The patch this nanobody covered on its target, a MazF family transcriptional regulator from Nitrospirota, was mostly loop. A largely polar stretch ran beside an exposed leucine, phenylalanine and proline, with a strand and a bit of helix at the edges.

Target sequence: MTSYDRGDVVLATLPFSGLTGIKQRPAVVVSAPHPSVDLLLLPPTSKLEHLQLGEFALADWKAAGLLFPSAIKRGLFTLDSARINRRFGRLTTADQEGLNRALRLWLGL

Starting nanobody: QVQLVESGGGLVQAGGSLRLSCAASGRTFSDNPMGWFRQAPGKEREFVAVVSWNGGYTDYAHSVKGRFTISRDNAKNTVYLQMNSLKPEDTAVYYCAVDDETSPSGGYTYWGQGTQVTVSS

Predicted structure:
Amino acid sequence: MTSYDRGDVVLATLPFSGLTGIKQRPAVVVSAPHPSVDLLLLPPTSKLEHLQLGEFALADWKAAGLLFPSAIKRGLFTLDSARINRRFGRLTTADQEGLNRALRLWLGL
Amino acid sequence: QVQLVESGGGLVQAGGSLRLSCAASGRTFSDNPMGWFRQAPGKEREFVAVVSWNGGYTDYAHSVKGRFTISRDNAKNTVYLQMNSLKPEDTAVYYCAVDDETSPSGGYTYWGQGTQVTVSS
């Protein structure tokens, strides 16, 4: 029913460490729409120091709907789309281009 | 438990200055960015300023750039906002925030209770 596109910034329900906490946190959709319910996501980080190969700070984190200056660091994960609460932002075209470059590099494409 | 407590707000004349402080307790945040946000009545909370863990990176909302300065003292687990050349438009409740991505909570934001700043003409 609801489709998520690459570059969407979504609020995802993730279990946090410890026993029982469930937290909602931002994540960037990196997968294309697919009949499967699973998404590939990258959670942005506000830890901007020591960016490694391919990692980059978002040029416009505010337009993406984020609270703090944020970077894309390596850390892909999958998540059932049922754990997505809503889309609340979208990367700018320039930041999506940065994401594409990072993904090509990290995935050896 | 983690608490953030803002102080230093109050009533000030336009053109005046205030210095806000936000003391964190319950854990040390020397590896985390800290920031200031504000909310005027009937408006959404907006970004004001952010400082990286070591002070090496700062950013400001356009409306406050050149007038406000964020700084931090990690020994005191505290972040500051020096507000100069205050305008009536700066009237708002000011909140400090810490973005905590330390392992397992990943991206959790702690918020203070806020301190009122009122700038009169």

All structures and binding outcomes here were computed, and none was measured. Numbering runs sequentially along each chain, with no antibody scheme applied. Every swap was in the binder, made on the current lead and compared with it.

The first round combined S105A and Y108D in CDR3. S105 had no steady contact, while Y108 rested against the target's K23. The variant was predicted to preserve affinity, and the starting design remained the lead. D108 formed a salt bridge with K23, and A105 only grazed the target. An exposed charge pair may have been worth about as much as the packing it replaced.

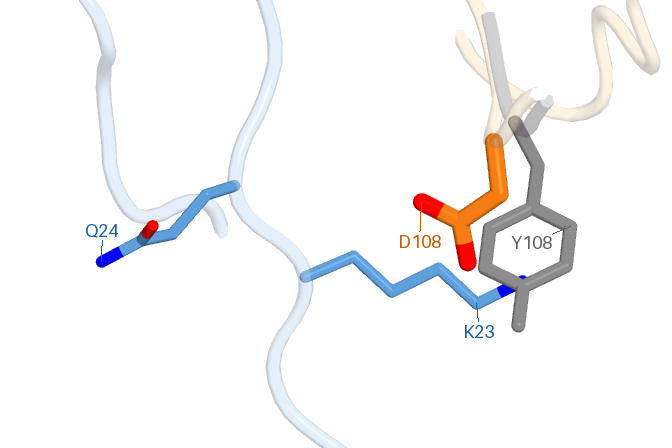
Y108D beside target K23 and Q24, with the old side chain gray, the new one orange and target residues blue. The close-ups each come from a single predicted structure, whose polar contacts are dashed; the description keeps to bonds found in a majority of the models.

Next came D31N in CDR1 with Y108W. D31 had a backbone hydrogen bond to target K47, and Y108 lay on target K23. With these swaps, engagement was expected to be severely impaired. No reliable pose emerged, so the lost charge and the larger ring both remained suspects.

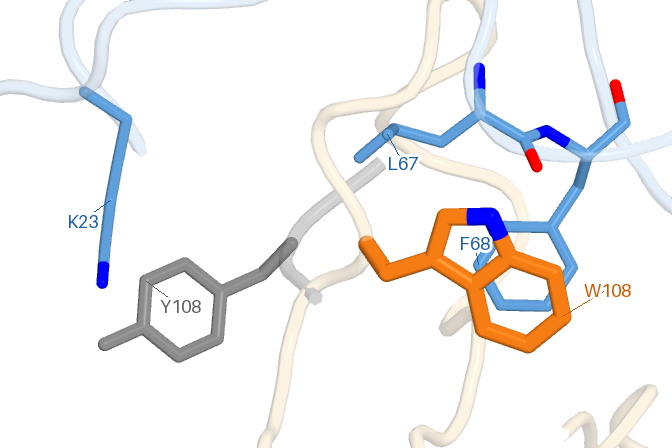
Y108W overlaid on the earlier pose, with target K23, L67 and F68.

Round three tried V98I and S105N in CDR3, where V98 brushed target F68 and S105 had no regular partner. The binder came out likely on par with the lead, which stayed. I98 made no steady contact and N105 just reached target K23, suggesting that neither position carried much load.

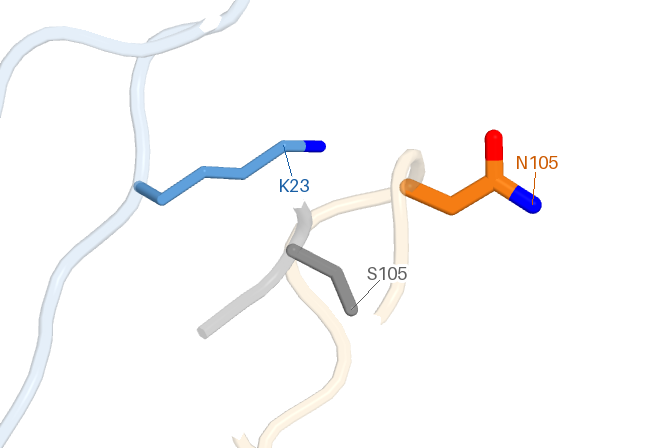
S105N near target K23, with the old binder overlaid on the new pose.

D31F was then paired with Y57Q in CDR2. Besides D31's bond to target K47, this involved Y57's packing against target L48 and P69. The prediction classed the variant as sharply affinity-lowering, and it could not be placed with confidence. Losing an acid near a lysine or a ring on a hydrophobic patch could each have hurt.

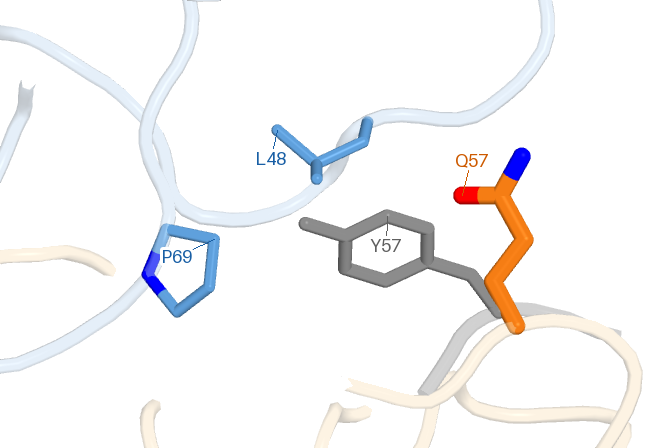
Y57Q overlaid on the earlier pose, with target L48 and P69.

Round five made S105E and G107W, at two CDR3 positions with no steady target contact. Taking them on was predicted to enhance engagement, and this became the current lead. W107 spread over target P26, P44, T45 and S46, and the binder's framework F47 picked up target P69. E105 still had no partner. A broad indole covering prolines was the likelier explanation, though the swaps were not separated.

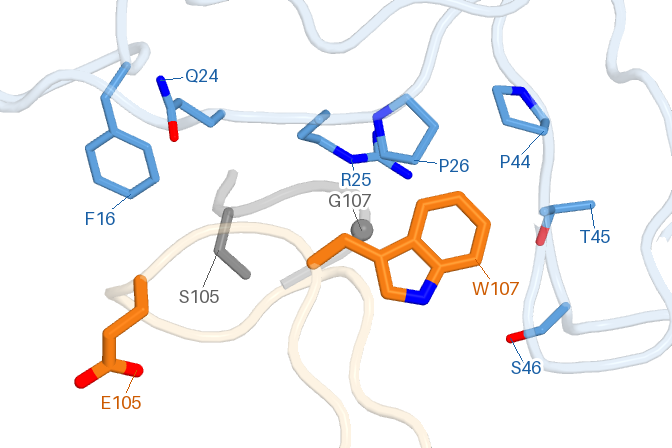
G107W and S105E, with target F16, Q24 to P26 and P44 to S46.

M34L in CDR1 and G56R in CDR2 followed. M34 skimmed target F68, and G56 had no lasting contact. Modelled binding was about level with the lead, so neither was kept. L34 skimmed F68 too, and R56 found no partner. The binder's W107 gained packing on target R25 while its E101 lost a salt bridge to that arginine, possibly an even trade.

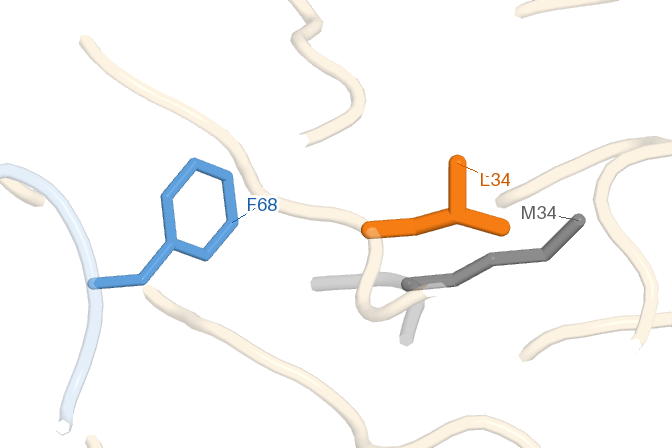
M34L beside target F68.

Round seven combined D99G and G106Y in CDR3. D99 hydrogen-bonded to target S46 and leaned on F68, while G106 lightly touched target K23 and Q24. This variant was predicted to lower affinity drastically, and it gave no trustworthy pose. Removing D99's hydrogen bond or crowding a glycine site with tyrosine might have been responsible.

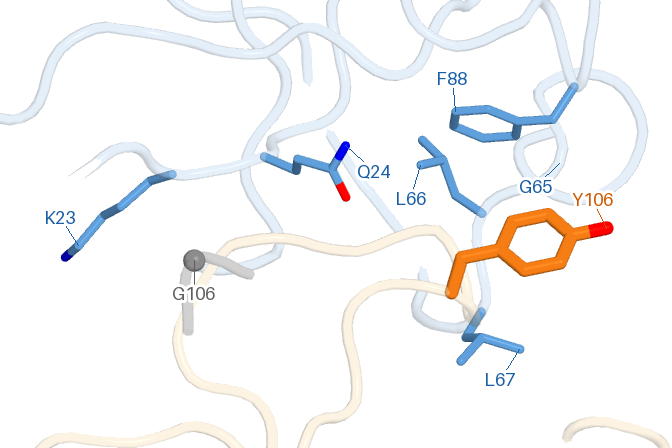
G106Y overlaid on the earlier pose, with target K23, Q24, G65 to L67 and F88.

Then came P33A in CDR1 with W107G. P33 sat against target S46 and K47, and W107 covered target P26 and P44 to S46. Engagement was expected to suffer with this pair. The pose shifted, leaving A33 barely reaching target S46 and F68, and G107 barely reaching Q24. Both swaps removed packing surface, so either could have contributed.

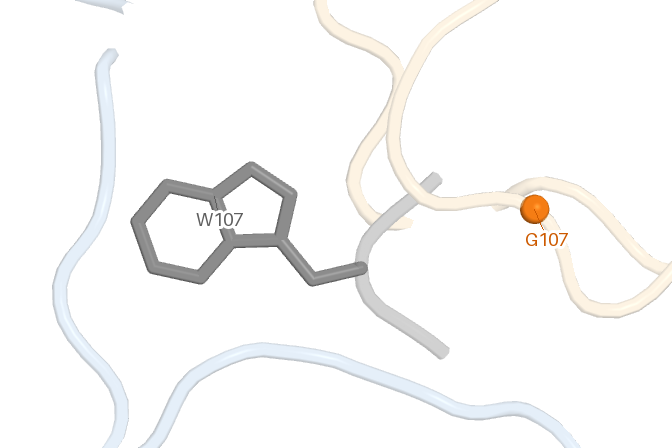
W107G, with the old binder overlaid on the new pose and no target residue close enough to draw.

Round nine paired W107G with E105R, replacing the same packed tryptophan and a glutamate that had no steady contact. The binder was computed to be looser than the lead. Again the pose moved. G107 only brushed target R25 and R105 found no partner, although the binder's D99 gained packing on target S46. The missing indole was common to both shifted poses, which strengthened the case for W107 without isolating it.

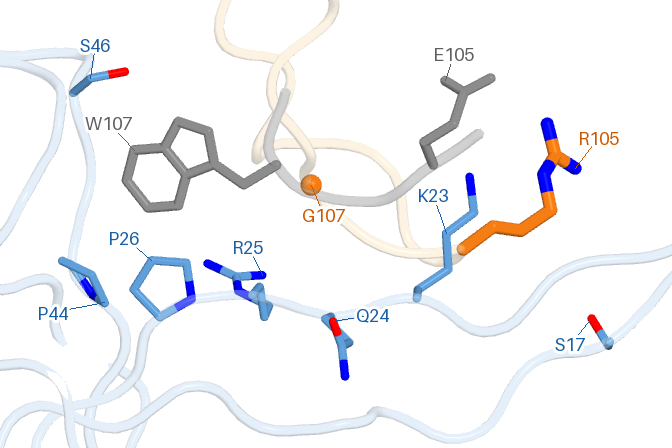
W107G and E105R, with target S17, K23 to P26, P44 and S46.

E101L was tried alone. This CDR3 glutamate had a salt bridge to target R25, packed against T45, and hydrogen-bonded to T45 and the S46 backbone. The swap was rated as strongly affinity-lowering in the prediction, with no credible pose. Leucine offered similar bulk but could make none of those polar bonds, which probably explained the loss.

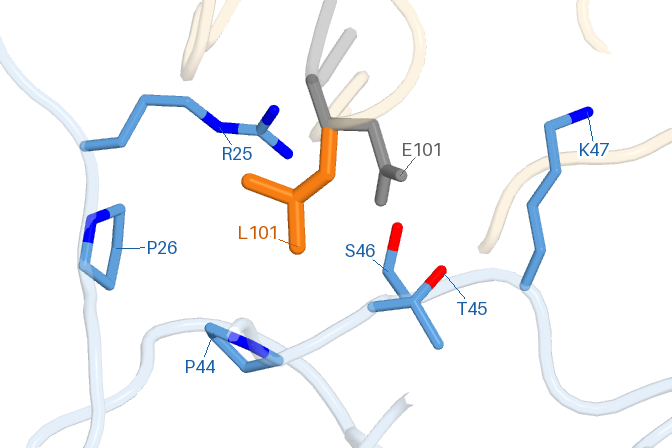
E101L, with target R25, P26 and P44 to K47.

Round eleven brought P33A together with D100A in CDR3. P33 lay on target S46 and K47, whereas D100 had no consistent contact. With both alanines, the binder was expected to engage less well. A33 settled against target F68 instead, and A100 remained unpartnered. The binder's F47 lost target P69, and E101 lost its bridge to target R25. Proline may have steadied CDR1, but D100 could also have been shaping CDR3.

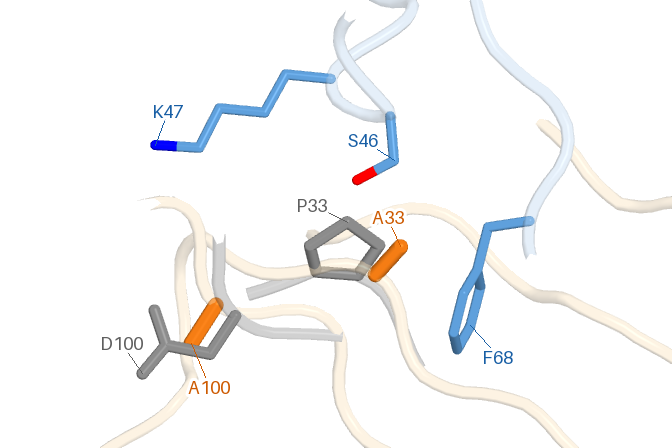
P33A and D100A, with target S46, K47 and F68.

Next was V50S in CDR2, where the valine packed against target F68 and P69. The model made this binder likely tighter, and it took over as lead. S50 kept both contacts, and the binder's D59 now reached P69 as well. Perhaps the smaller side chain let CDR2 settle closer to this hydrophobic ridge.

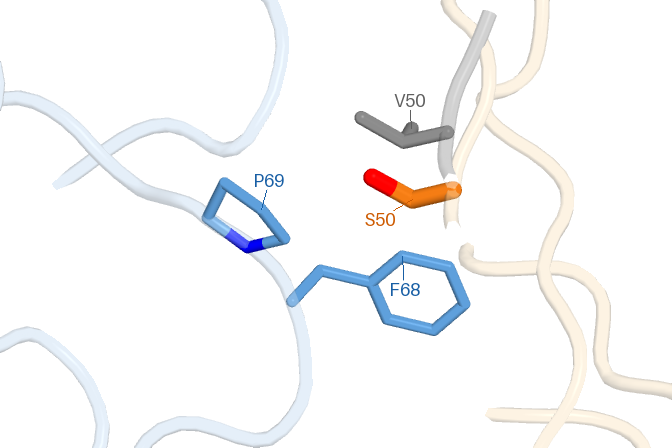
V50S beside target F68 and P69.

Round thirteen tested E101S. In the current lead, the glutamate packed on target T45 and hydrogen-bonded to it and to the S46 backbone. The variant was predicted to be affinity-lowering. S101 merely grazed target R25. Serine was polar but presumably too short, so together with the leucine result this suggested a need for both reach and hydrogen bonding.

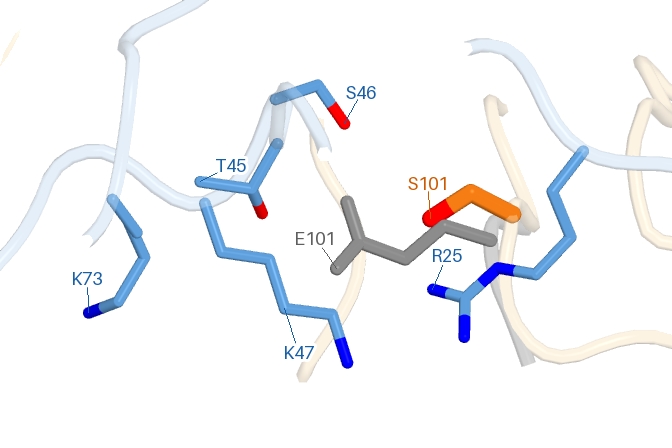
E101S, with target R25, T45 to K47 and K73.

N54Y and G56R went into CDR2 together, at positions that each just touched target E49. Adopting them was expected to improve engagement, and both were carried forward. Y54 and R56 each packed against E49 and made a backbone hydrogen bond to it. The binder's G55 added another, and its D31 gained packing on target K47. The turn seemed to cradle the glutamate, with no salt bridge from R56. G56R had brought no predicted gain alongside M34L, but that was on a different lead, so the credit stayed with the pair.

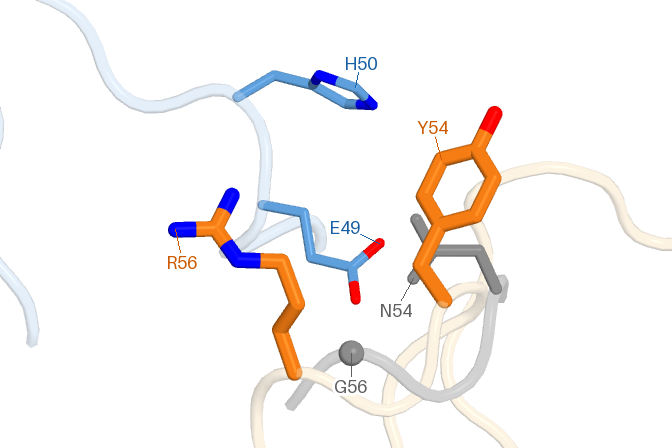
N54Y and G56R beside target E49 and H50.

Round fifteen made A97P at the base of CDR3, where the alanine sat against target F68. Predicted binding was looser than the lead's. P97 packed on target L67 instead, and the binder's D99 lost its hydrogen bond to target S46. Proline's constrained backbone may have altered how the loop left the framework.

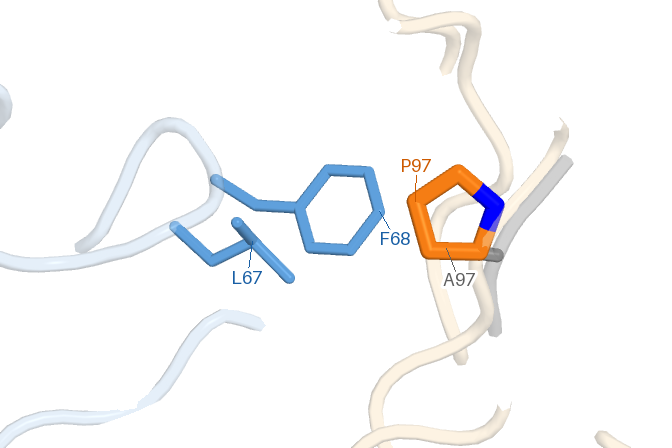
A97P beside target L67 and F68.

D99E lengthened the acid that hydrogen-bonded to target S46 and rested on F68. It was scored as likely affinity-preserving and was not kept. E99 made the same contacts, so the site apparently had room for an extra methylene but gained nothing from it.

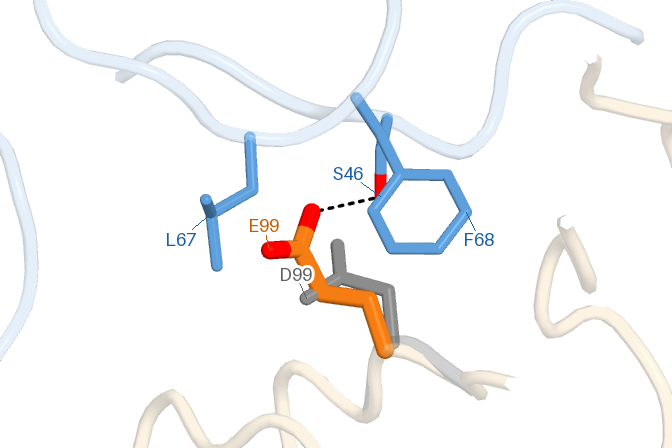
D99E, with target S46, L67 and F68.

Round seventeen tried D31S. By then D31 packed on target K47 and hydrogen-bonded to target H50. With serine there, engagement was predicted to weaken. S31 barely reached K47, the H50 bond was gone, and the binder's W107 lost a backbone-to-backbone hydrogen bond with target Q24. A carboxylate probably suited this lysine and histidine better, which also fitted the earlier pairs containing D31N and D31F.

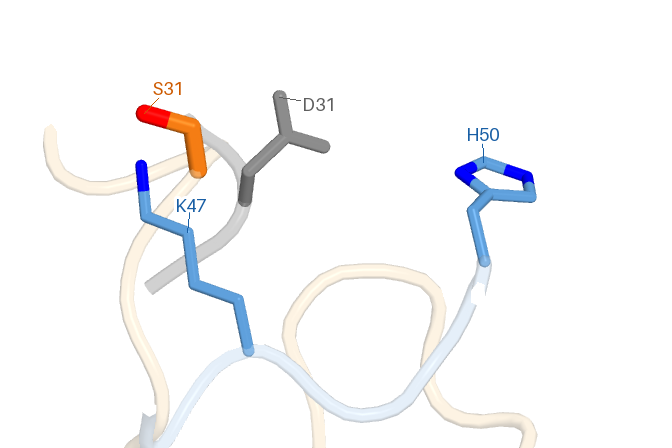
D31S beside target K47 and H50.

The best design overall was the round fourteen lead, carrying V50S, N54Y, G56R, S105E and G107W. It was predicted to bind far better than the starting nanobody, with a confidently modelled interface.

Final sequence: QVQLVESGGGLVQAGGSLRLSCAASGRTFSDNPMGWFRQAPGKEREFVASVSWYGRYTDYAHSVKGRFTISRDNAKNTVYLQMNSLKPEDTAVYYCAVDDETSPEGWYTYWGQGTQVTVSS

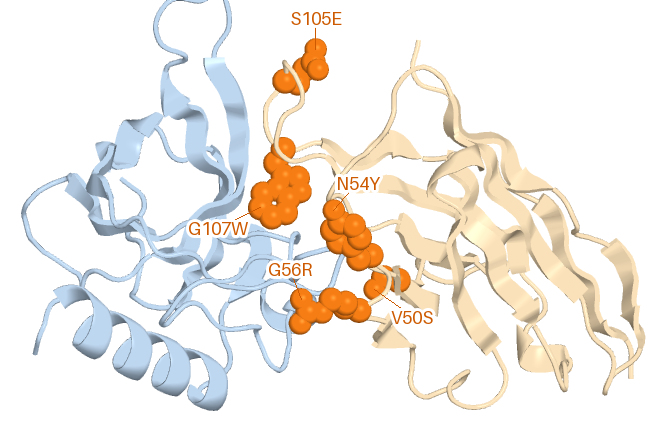
The whole final complex, with the target pale blue, the binder pale orange and side chains that differ from the start as orange spheres.

Along the target's T45 to H50 loop, the predictions favored well-placed polar groups. The binder needed the reach and hydrogen bonding of E101 at target T45 and S46, and did best with D31 at target K47 and H50. Either aspartate or glutamate served at binder position 99, facing target S46. Target E49 was best met by the backbone of the CDR2 turn, flanked by Y54 and R56.

Elsewhere they favored close packing. The leading designs laid W107 over target P26 and P44, and kept P33 against target S46 and Y57 against L48, although those three were only changed in pairs. The target's L67 to P69 ridge took the binder's aromatic F37 and F47, which were never varied, along with small side chains at 50 and 97. Binder position 105 appeared to matter little. The things to avoid were leucine or serine at 101, serine at 31, proline at 97 and, less certainly, glycine at 99 or 107, alanine at 33 and added bulk at 106 or 108.